Designing a nanobody against a TfoX/Sxy family protein

The target is a TfoX/Sxy family protein from Hyphomicrobiales, possibly a single domain of it.

Target sequence: MAVSKEFAECLREQFSVVPGSETRRMFGGVGVFRHGLMYALGTSGGRLAFKTDSETIPAFEAAHCEEWIHTRANGTTARMGYWYAPDYILDDPEAFEKWAFEAYVTAVRADSRKPAGKRKLK

Starting nanobody (both chains are numbered sequentially): QVQLVESGGGLVQAGGSLRLSCAASRSTSSLFVMGWYRQAPGKQRELVADIFWDGTTYYADSVKGRFTIARDNAKNTAYLQMNSLKPEDTAVYYCNAQGIDSGRPTLWGQGTQVTVSS

The predicted pose of the binder on its target:
């Protein structure tokens, strides 16, 4: 199923609190980028997930969030390091900004660990 | 409406190399994951390798160290470099692409024969 225009538009508005963010409708969902780094995604079912790493996962666990799991065509799974956003931030722009910016910082950390030729940030 | 266009198969001697390509037929902003499955006669289709938008990769144990998957997101294209080919790599290789969400939509290429002679 494709993501609704309403959900994609909602995400664009919500992510405006992190200046420089860009939402792109992607095959089946929405990708959220800043400076070329994807740091959040919207599923076709209308749910939002943030990029995480070992530094940020404890906060998601404390908020009782679920990890987002990709399921392949053959039924096997891939863990991509994205976790669903806490529900409470969807109506709280200040909280939303905090969680979203932390996800961007996570994407920056992941990029900085790549070989120089593969980094998106210069 | 989006189709996967495959190329690069053929016949090669054991120890040789081939490079498969798979391109999405329409400009989309991205495909979340692209990869190859293969099916030999009388066997189940198995995952060979895939690569996610962010560059994360997976390889089946049987091909690790010999095959390399890459993608060019600007061209919506994935490449499978197959080195040190063995007769047991003989199969039809199918490109696959999936969206962000699980299970749907799923796209399959037409399949490309790879034959490795001893």
């Amino acid at each position: 199923m494709a993501v609704s225009k309403e959900f994609a538009e909602c995400l664009r508005e919500q992510f405006s609190v992190v200046p420089g963010s860009e939402t792109r409708r992607m095959f089946g969902g929405v990708g959220v980028f800043r400076h070329g780094l994807m740091y959040a995604l919207g599923t076709s079912g209308g749910r939002l997930a943030f990029k995480t790493d070992s530094e940020t996962i404890p906060a998601f666990e404390a908020a009782h969030c679920e990890e987002w799991i990709h399921t392949r065509a053959n039924g096997t799974t891939a863990r991509m390091g994205y976790w669903y956003a806490p529900d409470y931030i969807l109506d709280d722009p200040e909280a939303f900004e905090k969680w979203a910016f932390e996800a961007y910082v996570t994407a920056v950390r992941a990029d900085s660990r790549k070989p120089a030729g593969k980094r998106k940030l210069k | 409406q989006v189709q996967l266009v495959e190329s690069g198969g053929g016949l090669v001697q054991a120890g040789g190399s081939l490079r498969l390509s798979c391109a999405a037929s329409r400009s989309t902003s991205s495909l979340f994951v692209m990869g190859w499955y293969r099916q030999a006669p009388g066997k189940q289709r198995e995952l060979v390798a895939d690569i996610f938008w962010d560059g994360t990769t997976y390889y089946a144990d049987s091909v690790k160290g010999r095959f390399t998957i890459a993608r060019d997101n600007a061209k919506n294209t994935a490449y499978l470099q197959m080195n040190s080919l063995k007769p047991e790599d003989t199969a039809v290789y199918y490109c696959n692409a999936q969206g962000i969400d699980s299970g749907r939509p799923t796209l399959w290429g037409q399949g490309t024969q790879v034959t490795v002679s001893s």

Every structure and binding outcome described here is computed rather than measured.

The first candidate, Thr57→Glu in the binder's CDR2, is predicted to leave binding about the same. Neither side chain makes a lasting contact with the target, so the added negative charge has no evident partner. The starting design remains the incumbent, the best design so far and the one on which each new candidate is built.

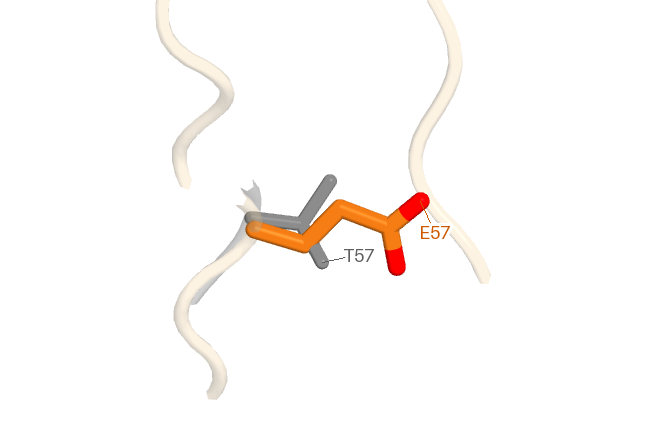
Thr57→Glu, with no target residue near enough to draw; close-ups show the old side chain in gray, the new one in orange and target residues in blue. Throughout, dashed lines are the polar contacts of just the one model drawn; only those that persist from model to model count as bonds in the text.

Ser30→Trp/Gly99→Val, in CDR1 and CDR3, is predicted to impair binding. Ser30 rests against target Met26 and forms a backbone hydrogen bond with target Phe27; tryptophan keeps the contact but loses the bond. Val99 only grazes Phe27, and binder Asp54 loses its salt bridge to target Lys51. Added bulk may disturb the fit, though either mutation could be responsible, and both are dropped.

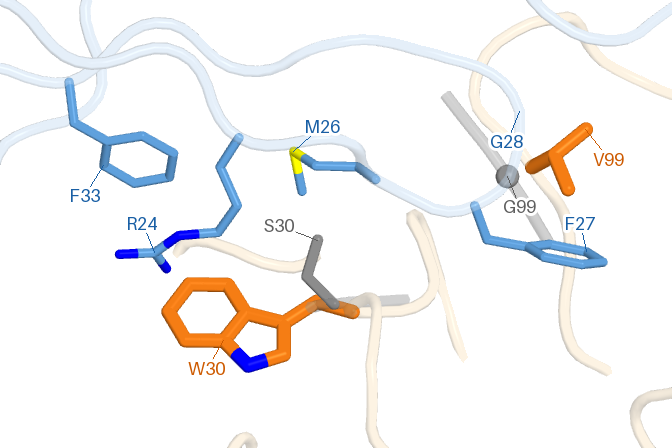
Ser30→Trp/Gly99→Val beside target Arg24, Met26, Phe27, Gly28 and Phe33.

With Pro105→Leu in CDR3, predicted binding is essentially unchanged. Proline lies against target Phe27, whereas leucine finds no stable partner. Binder Ile100 meanwhile reaches target Trp68, so either the changes offset each other or the proline contact matters little. The incumbent stays.

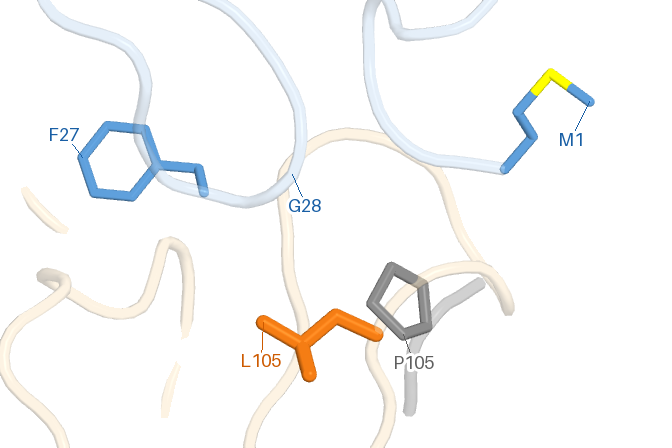
Pro105→Leu with target Met1, Phe27 and Gly28.

Ser30→Val is predicted to improve binding. Valine keeps both the contact with target Met26 and the backbone hydrogen bond with Phe27, and its compact nonpolar side chain plausibly suits methionine better than a hydroxyl does. Binder Ser29 now also touches Met26, and framework Tyr37 gains a hydrogen bond to the backbone of target Ala73, although some contacts, including the Asp54 salt bridge, are lost. This candidate becomes the incumbent.

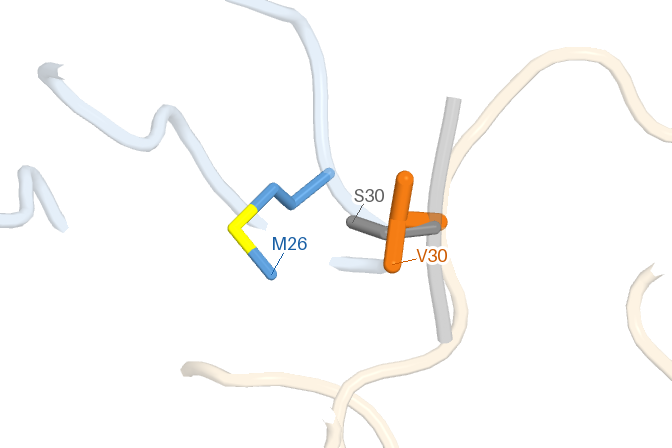
Ser30→Val next to target Met26.

Val33→Ser/Asn96→Trp, in CDR1 and CDR3, is predicted to impair binding severely. Serine, like valine, only brushes target His70, and tryptophan loses the slight contact Asn96 had with target Ala73. In the framework, Tyr37 shifts its hydrogen bond from Ala73 to Asn74, and Leu47 leaves target Arg72. The bulky tryptophan may disturb this face, but its effect cannot be separated from the serine's. Neither is kept.

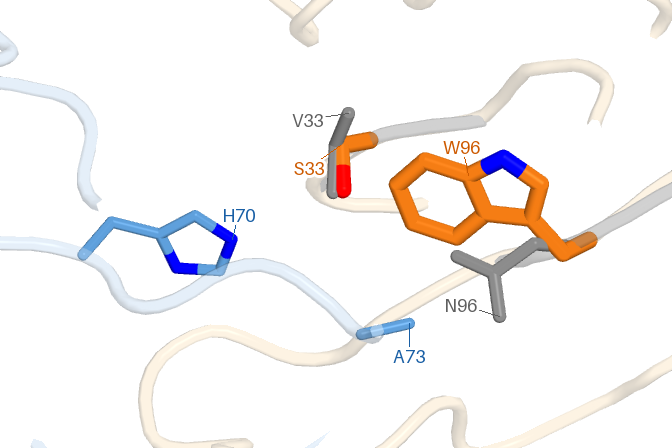
Val33→Ser/Asn96→Trp with target His70 and Ala73.

For Phe52→Met/Asp101→Gly, in CDR2 and CDR3, the prediction is that binding is greatly impaired. Phe52 spans target His70, Ala78 and Met80, while methionine reaches only Met80. Asp101 touches target Thr43 and hydrogen-bonds to Ser44; glycine trades these for a backbone bond with Gly28. Binder Gln98 also loses its bonds to the target backbone. Losing either the broad ring or the carboxylate could be costly, and the incumbent stands.

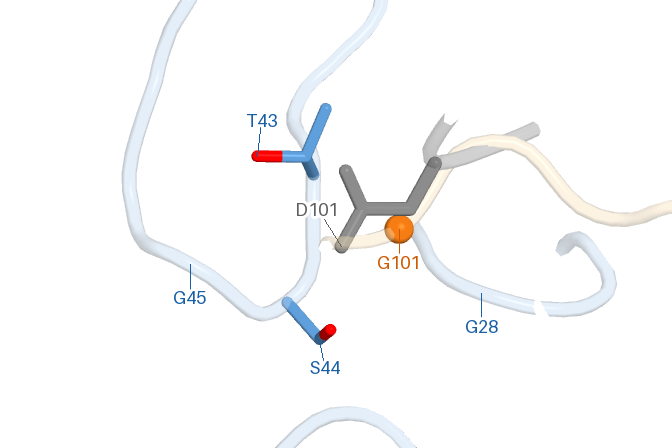
Asp101→Gly with target Gly28, Thr43, Ser44 and Gly45.

Tyr58→Phe in CDR2 is predicted to make little difference to binding. Either ring makes only glancing contact with target Arg72, which suggests that the tyrosine hydroxyl contributes little. The mutation is not carried forward.

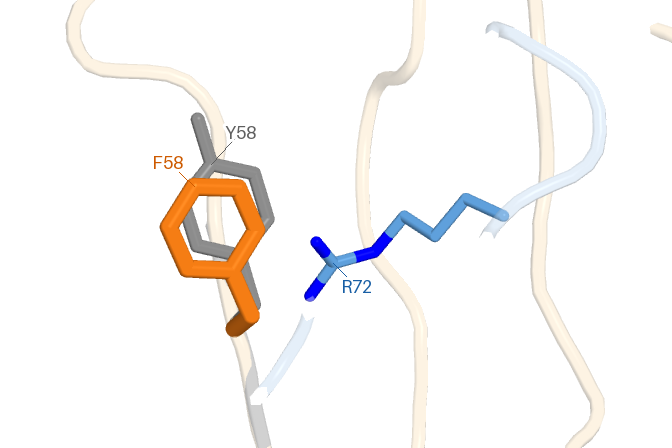
Tyr58→Phe beside target Arg72.

Asp50→Ile/Arg104→Lys, in CDR2 and CDR3, is predicted to impair binding sharply. Asp50 forms a salt bridge with target Arg72, which the uncharged isoleucine cannot replace. At position 104, arginine and lysine are both positive and both only skim target Gly28. The missing salt bridge is therefore the likelier cause, although the mutations are not tested separately. Both are discarded.

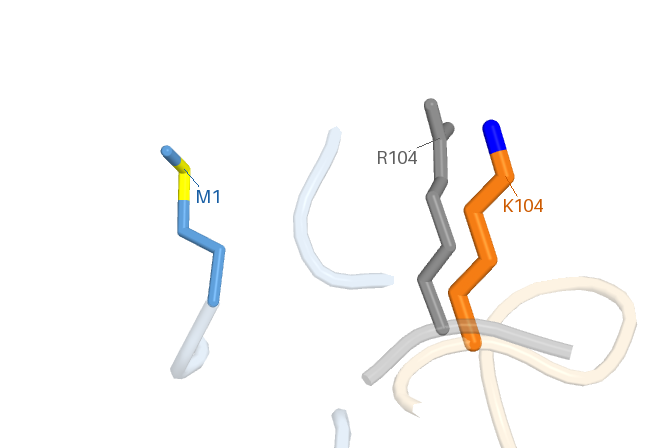
Arg104→Lys with target Met1.

Val33→Phe/Ile100→Leu, in CDR1 and CDR3, is predicted to improve binding. Where valine hardly reaches target His70, the binder's new Phe33 nestles against Trp68, His70 and Met80, a patch well suited to an aromatic ring. Leu100 keeps isoleucine's contacts with target Gly29 and Leu41, gives up Met26 and adds Thr43 and Trp68. Its backbone hydrogen-bonds with Gly28 and Trp68 in place of Phe27.

Nearby, binder Phe32 moves off target Trp68 and onto Met26, Phe27 and Gly28. Fuller packing is a reasonable explanation for the gain, but the credit belongs to the pair, and both mutations enter the incumbent.

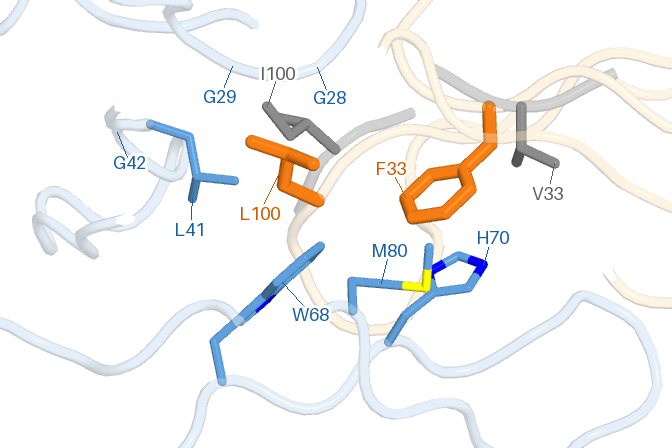
Val33→Phe/Ile100→Leu among target Gly28, Gly29, Leu41, Gly42, Trp68, His70 and Met80.

Asp101→Phe on its own is predicted to impair binding greatly. Aspartate hydrogen-bonds to target Ser44, whereas the phenyl ring cannot and merely brushes it. Binder Tyr37 also loses its bond to target Ala73. This polar spot appears to favor a small hydrogen-bond acceptor over added hydrophobic surface, and Asp101 is retained.

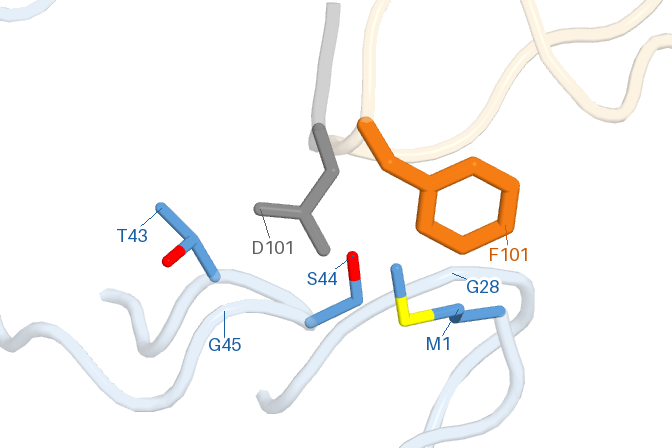
Asp101→Phe with target Met1, Gly28, Thr43, Ser44 and Gly45.

Predicted binding holds roughly steady with Gln98→Glu in CDR3. Glutamate has nearly the shape of glutamine and keeps the contacts with target Arg72 and Ala73, including the hydrogen bond to the Ala73 backbone. It adds a bond to target His70, but binder Tyr37 and Leu100 lose theirs to Ala73 and Trp68. The changes may cancel, and the incumbent keeps Gln98.

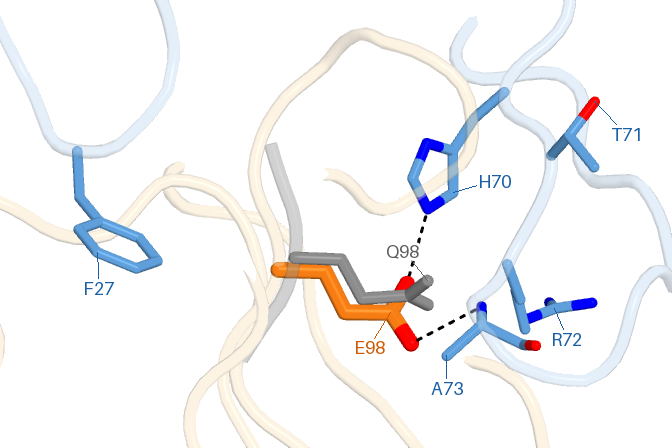
Gln98→Glu with target Phe27, His70, Thr71, Arg72 and Ala73.

Pro105→Gly is predicted to neither improve nor impair binding appreciably. Proline sits against target Phe27 and Gly28, while glycine leaves only a faint contact with Phe27. Since leucine is also tolerated here, neither proline's rigidity nor its packing seems essential. The incumbent is unchanged.

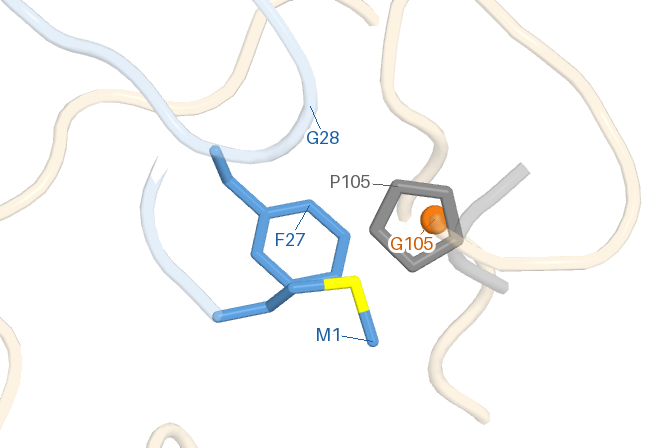
Pro105→Gly near target Met1, Phe27 and Gly28.

Leu31→Tyr/Gln98→Asn, in CDR1 and CDR3, is predicted to leave binding much as it is. Tyrosine makes less contact with target Phe27 than leucine does, and the shorter asparagine loses glutamine's hold on target His70, Arg72 and Ala73. The binder shifts its pose, bringing its Phe32 onto target Leu41 and Met80. That rearrangement may compensate, but it obscures what each mutation does. Neither is adopted.

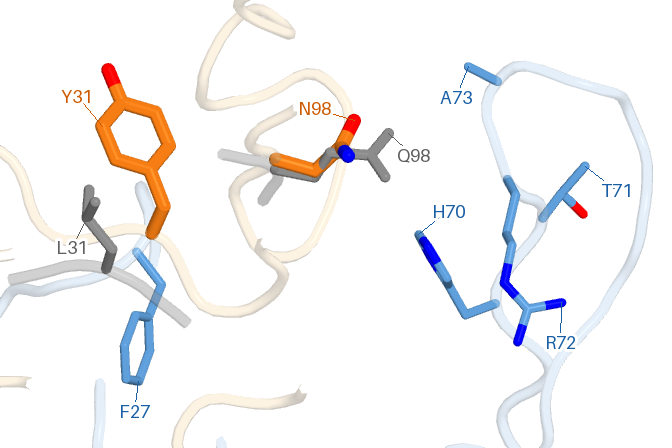
Leu31→Tyr/Gln98→Asn with target Phe27, His70, Thr71, Arg72 and Ala73.

Leu31→Phe is predicted to improve binding. Like leucine, phenylalanine lies against target Phe27, and binder Ser29 regains contact with target Met26. Pairing two nonpolar rings may give a better fit, though the contacts change too little to establish this. The earlier tyrosine is no clean comparison, because it carries a hydroxyl and comes with another mutation. Phe31 joins the incumbent.

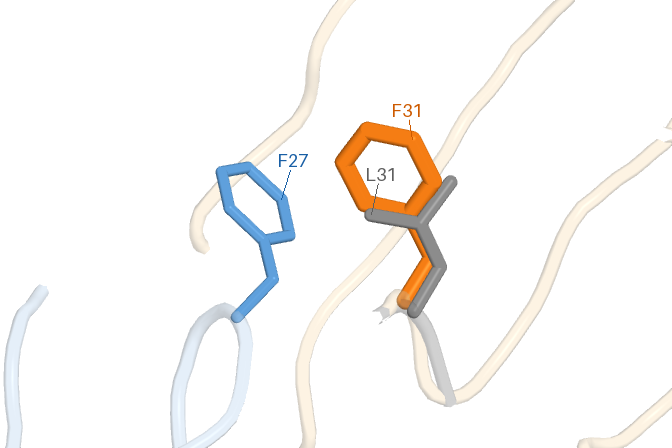
Leu31→Phe against target Phe27.

Gly99→Glu is predicted to impair binding substantially. Glycine sits near target Phe27, Gly28 and His70 with little direct contact, and glutamate only grazes Phe27. The pose shifts, pulling binder Ser29 and Val30 away from target Met26 and binder Phe31 away from Phe27. The loop probably needs glycine's small size or backbone freedom, which would also fit the earlier candidate containing Val99. Glycine stays.

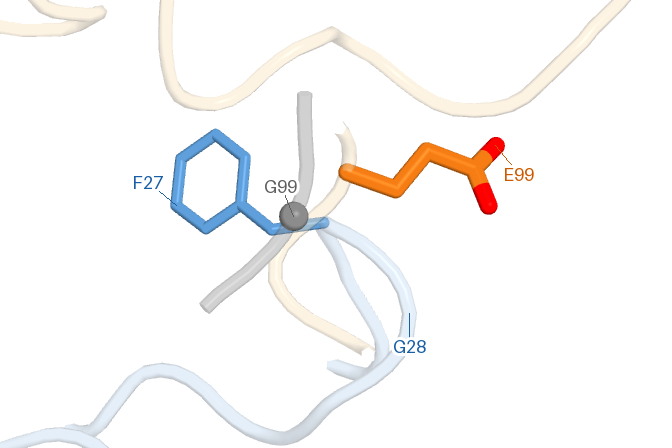
Gly99→Glu with target Phe27 and Gly28.

With Phe52→Gln/Asp101→His, binding is predicted to be heavily impaired. In the incumbent, Phe52 covers target Met38, Met80 and Tyr82; glutamine exchanges this packing for a hydrogen bond to the backbone of Arg79. Histidine still bonds to target Ser44 but lacks aspartate's bonds to the Ser44 and Gly45 backbone. Binder Phe32 also leaves target Phe27, Gly29 and Val30. Either mutation could account for the result, and both are set aside.

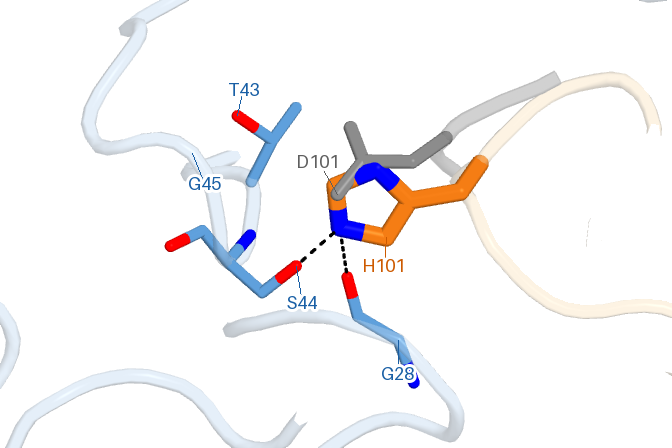
Asp101→His with target Gly28, Thr43, Ser44 and Gly45.

Leu100→Phe is predicted to impair binding. The ring keeps leucine's contacts with target Leu41, Thr43 and Trp68 and even reaches Tyr82, but the backbone bond with Gly28 disappears. Binder Phe32 also loses target Val30 and Gly31, and binder Phe52 loses Met38. A residue too large for this site may cost its neighbors more than it gains, so the incumbent keeps Leu100.

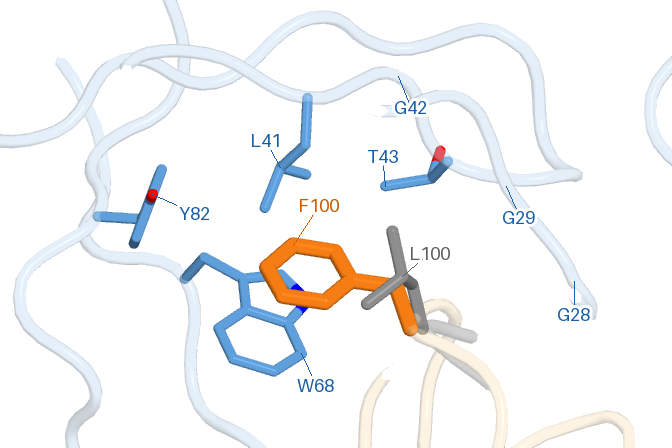
Leu100→Phe among target Gly28, Gly29, Leu41, Gly42, Thr43, Trp68 and Tyr82.

Ser29→Ile/Gly99→Ser, in CDR1 and CDR3, is predicted to impair binding. Isoleucine touches target Met26 and Phe27 just as serine does, and Ser99 makes only marginal contacts. Elsewhere, binder Phe32 loses target Phe27 and Tyr37 loses its bond to Ala73. The result fits the other replacements of Gly99, although isoleucine may share the blame. Neither mutation is kept.

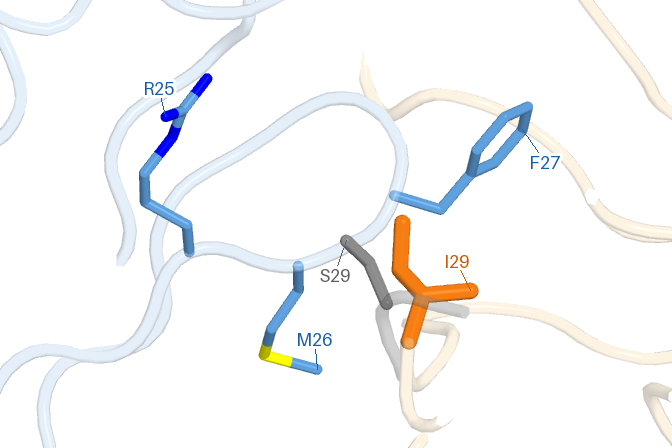
Ser29→Ile with target Arg25, Met26 and Phe27.

The best design overall carries Ser30→Val/Leu31→Phe/Val33→Phe/Ile100→Leu. It is predicted to improve binding greatly over the starting nanobody, and its interface is modelled with confidence.

Final sequence: QVQLVESGGGLVQAGGSLRLSCAASRSTSVFFFMGWYRQAPGKQRELVADIFWDGTTYYADSVKGRFTIARDNAKNTAYLQMNSLKPEDTAVYYCNAQGLDSGRPTLWGQGTQVTVSS

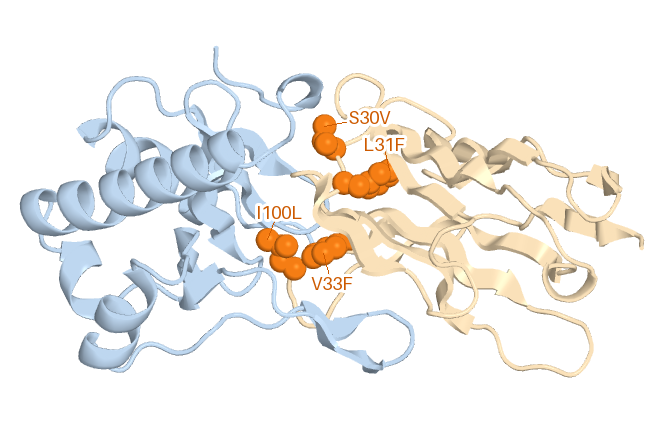
The final complex, with the target in pale blue, the binder in pale orange and the side chains that differ from the start as orange spheres.

For this target, the predictions favor a nonpolar CDR1. Compact valine at binder position 30 meets target Met26 while keeping its backbone bond with Phe27, and phenylalanine at 31 meets that same Phe27. Binder Phe32 and Trp53 cover target Met26 and Met38, though neither is varied here. Phenylalanine at 33, against target Trp68, His70 and Met80, is favored together with leucine at 100, against target Leu41, Thr43 and Trp68. Binder Phe52 looks worth keeping beside target Met38, Met80 and Tyr82, although it is only ever replaced alongside Asp101.

Around this packing, the predictions favor aspartate at binder position 101, for hydrogen bonds with target Ser44 and Gly45, and probably at 50, for the salt bridge with target Arg72. Glycine is preferred at 99, while positions 57, 58, 98 and 105 tolerate the replacements tried without a clear gain. The changes to avoid are side chains at 99, aromatic rings at 100 or 101 and, less certainly, tryptophan at 30 or 96 and serine at 33. Added bulk appears to help only where it fits without displacing neighboring contacts or hydrogen bonds.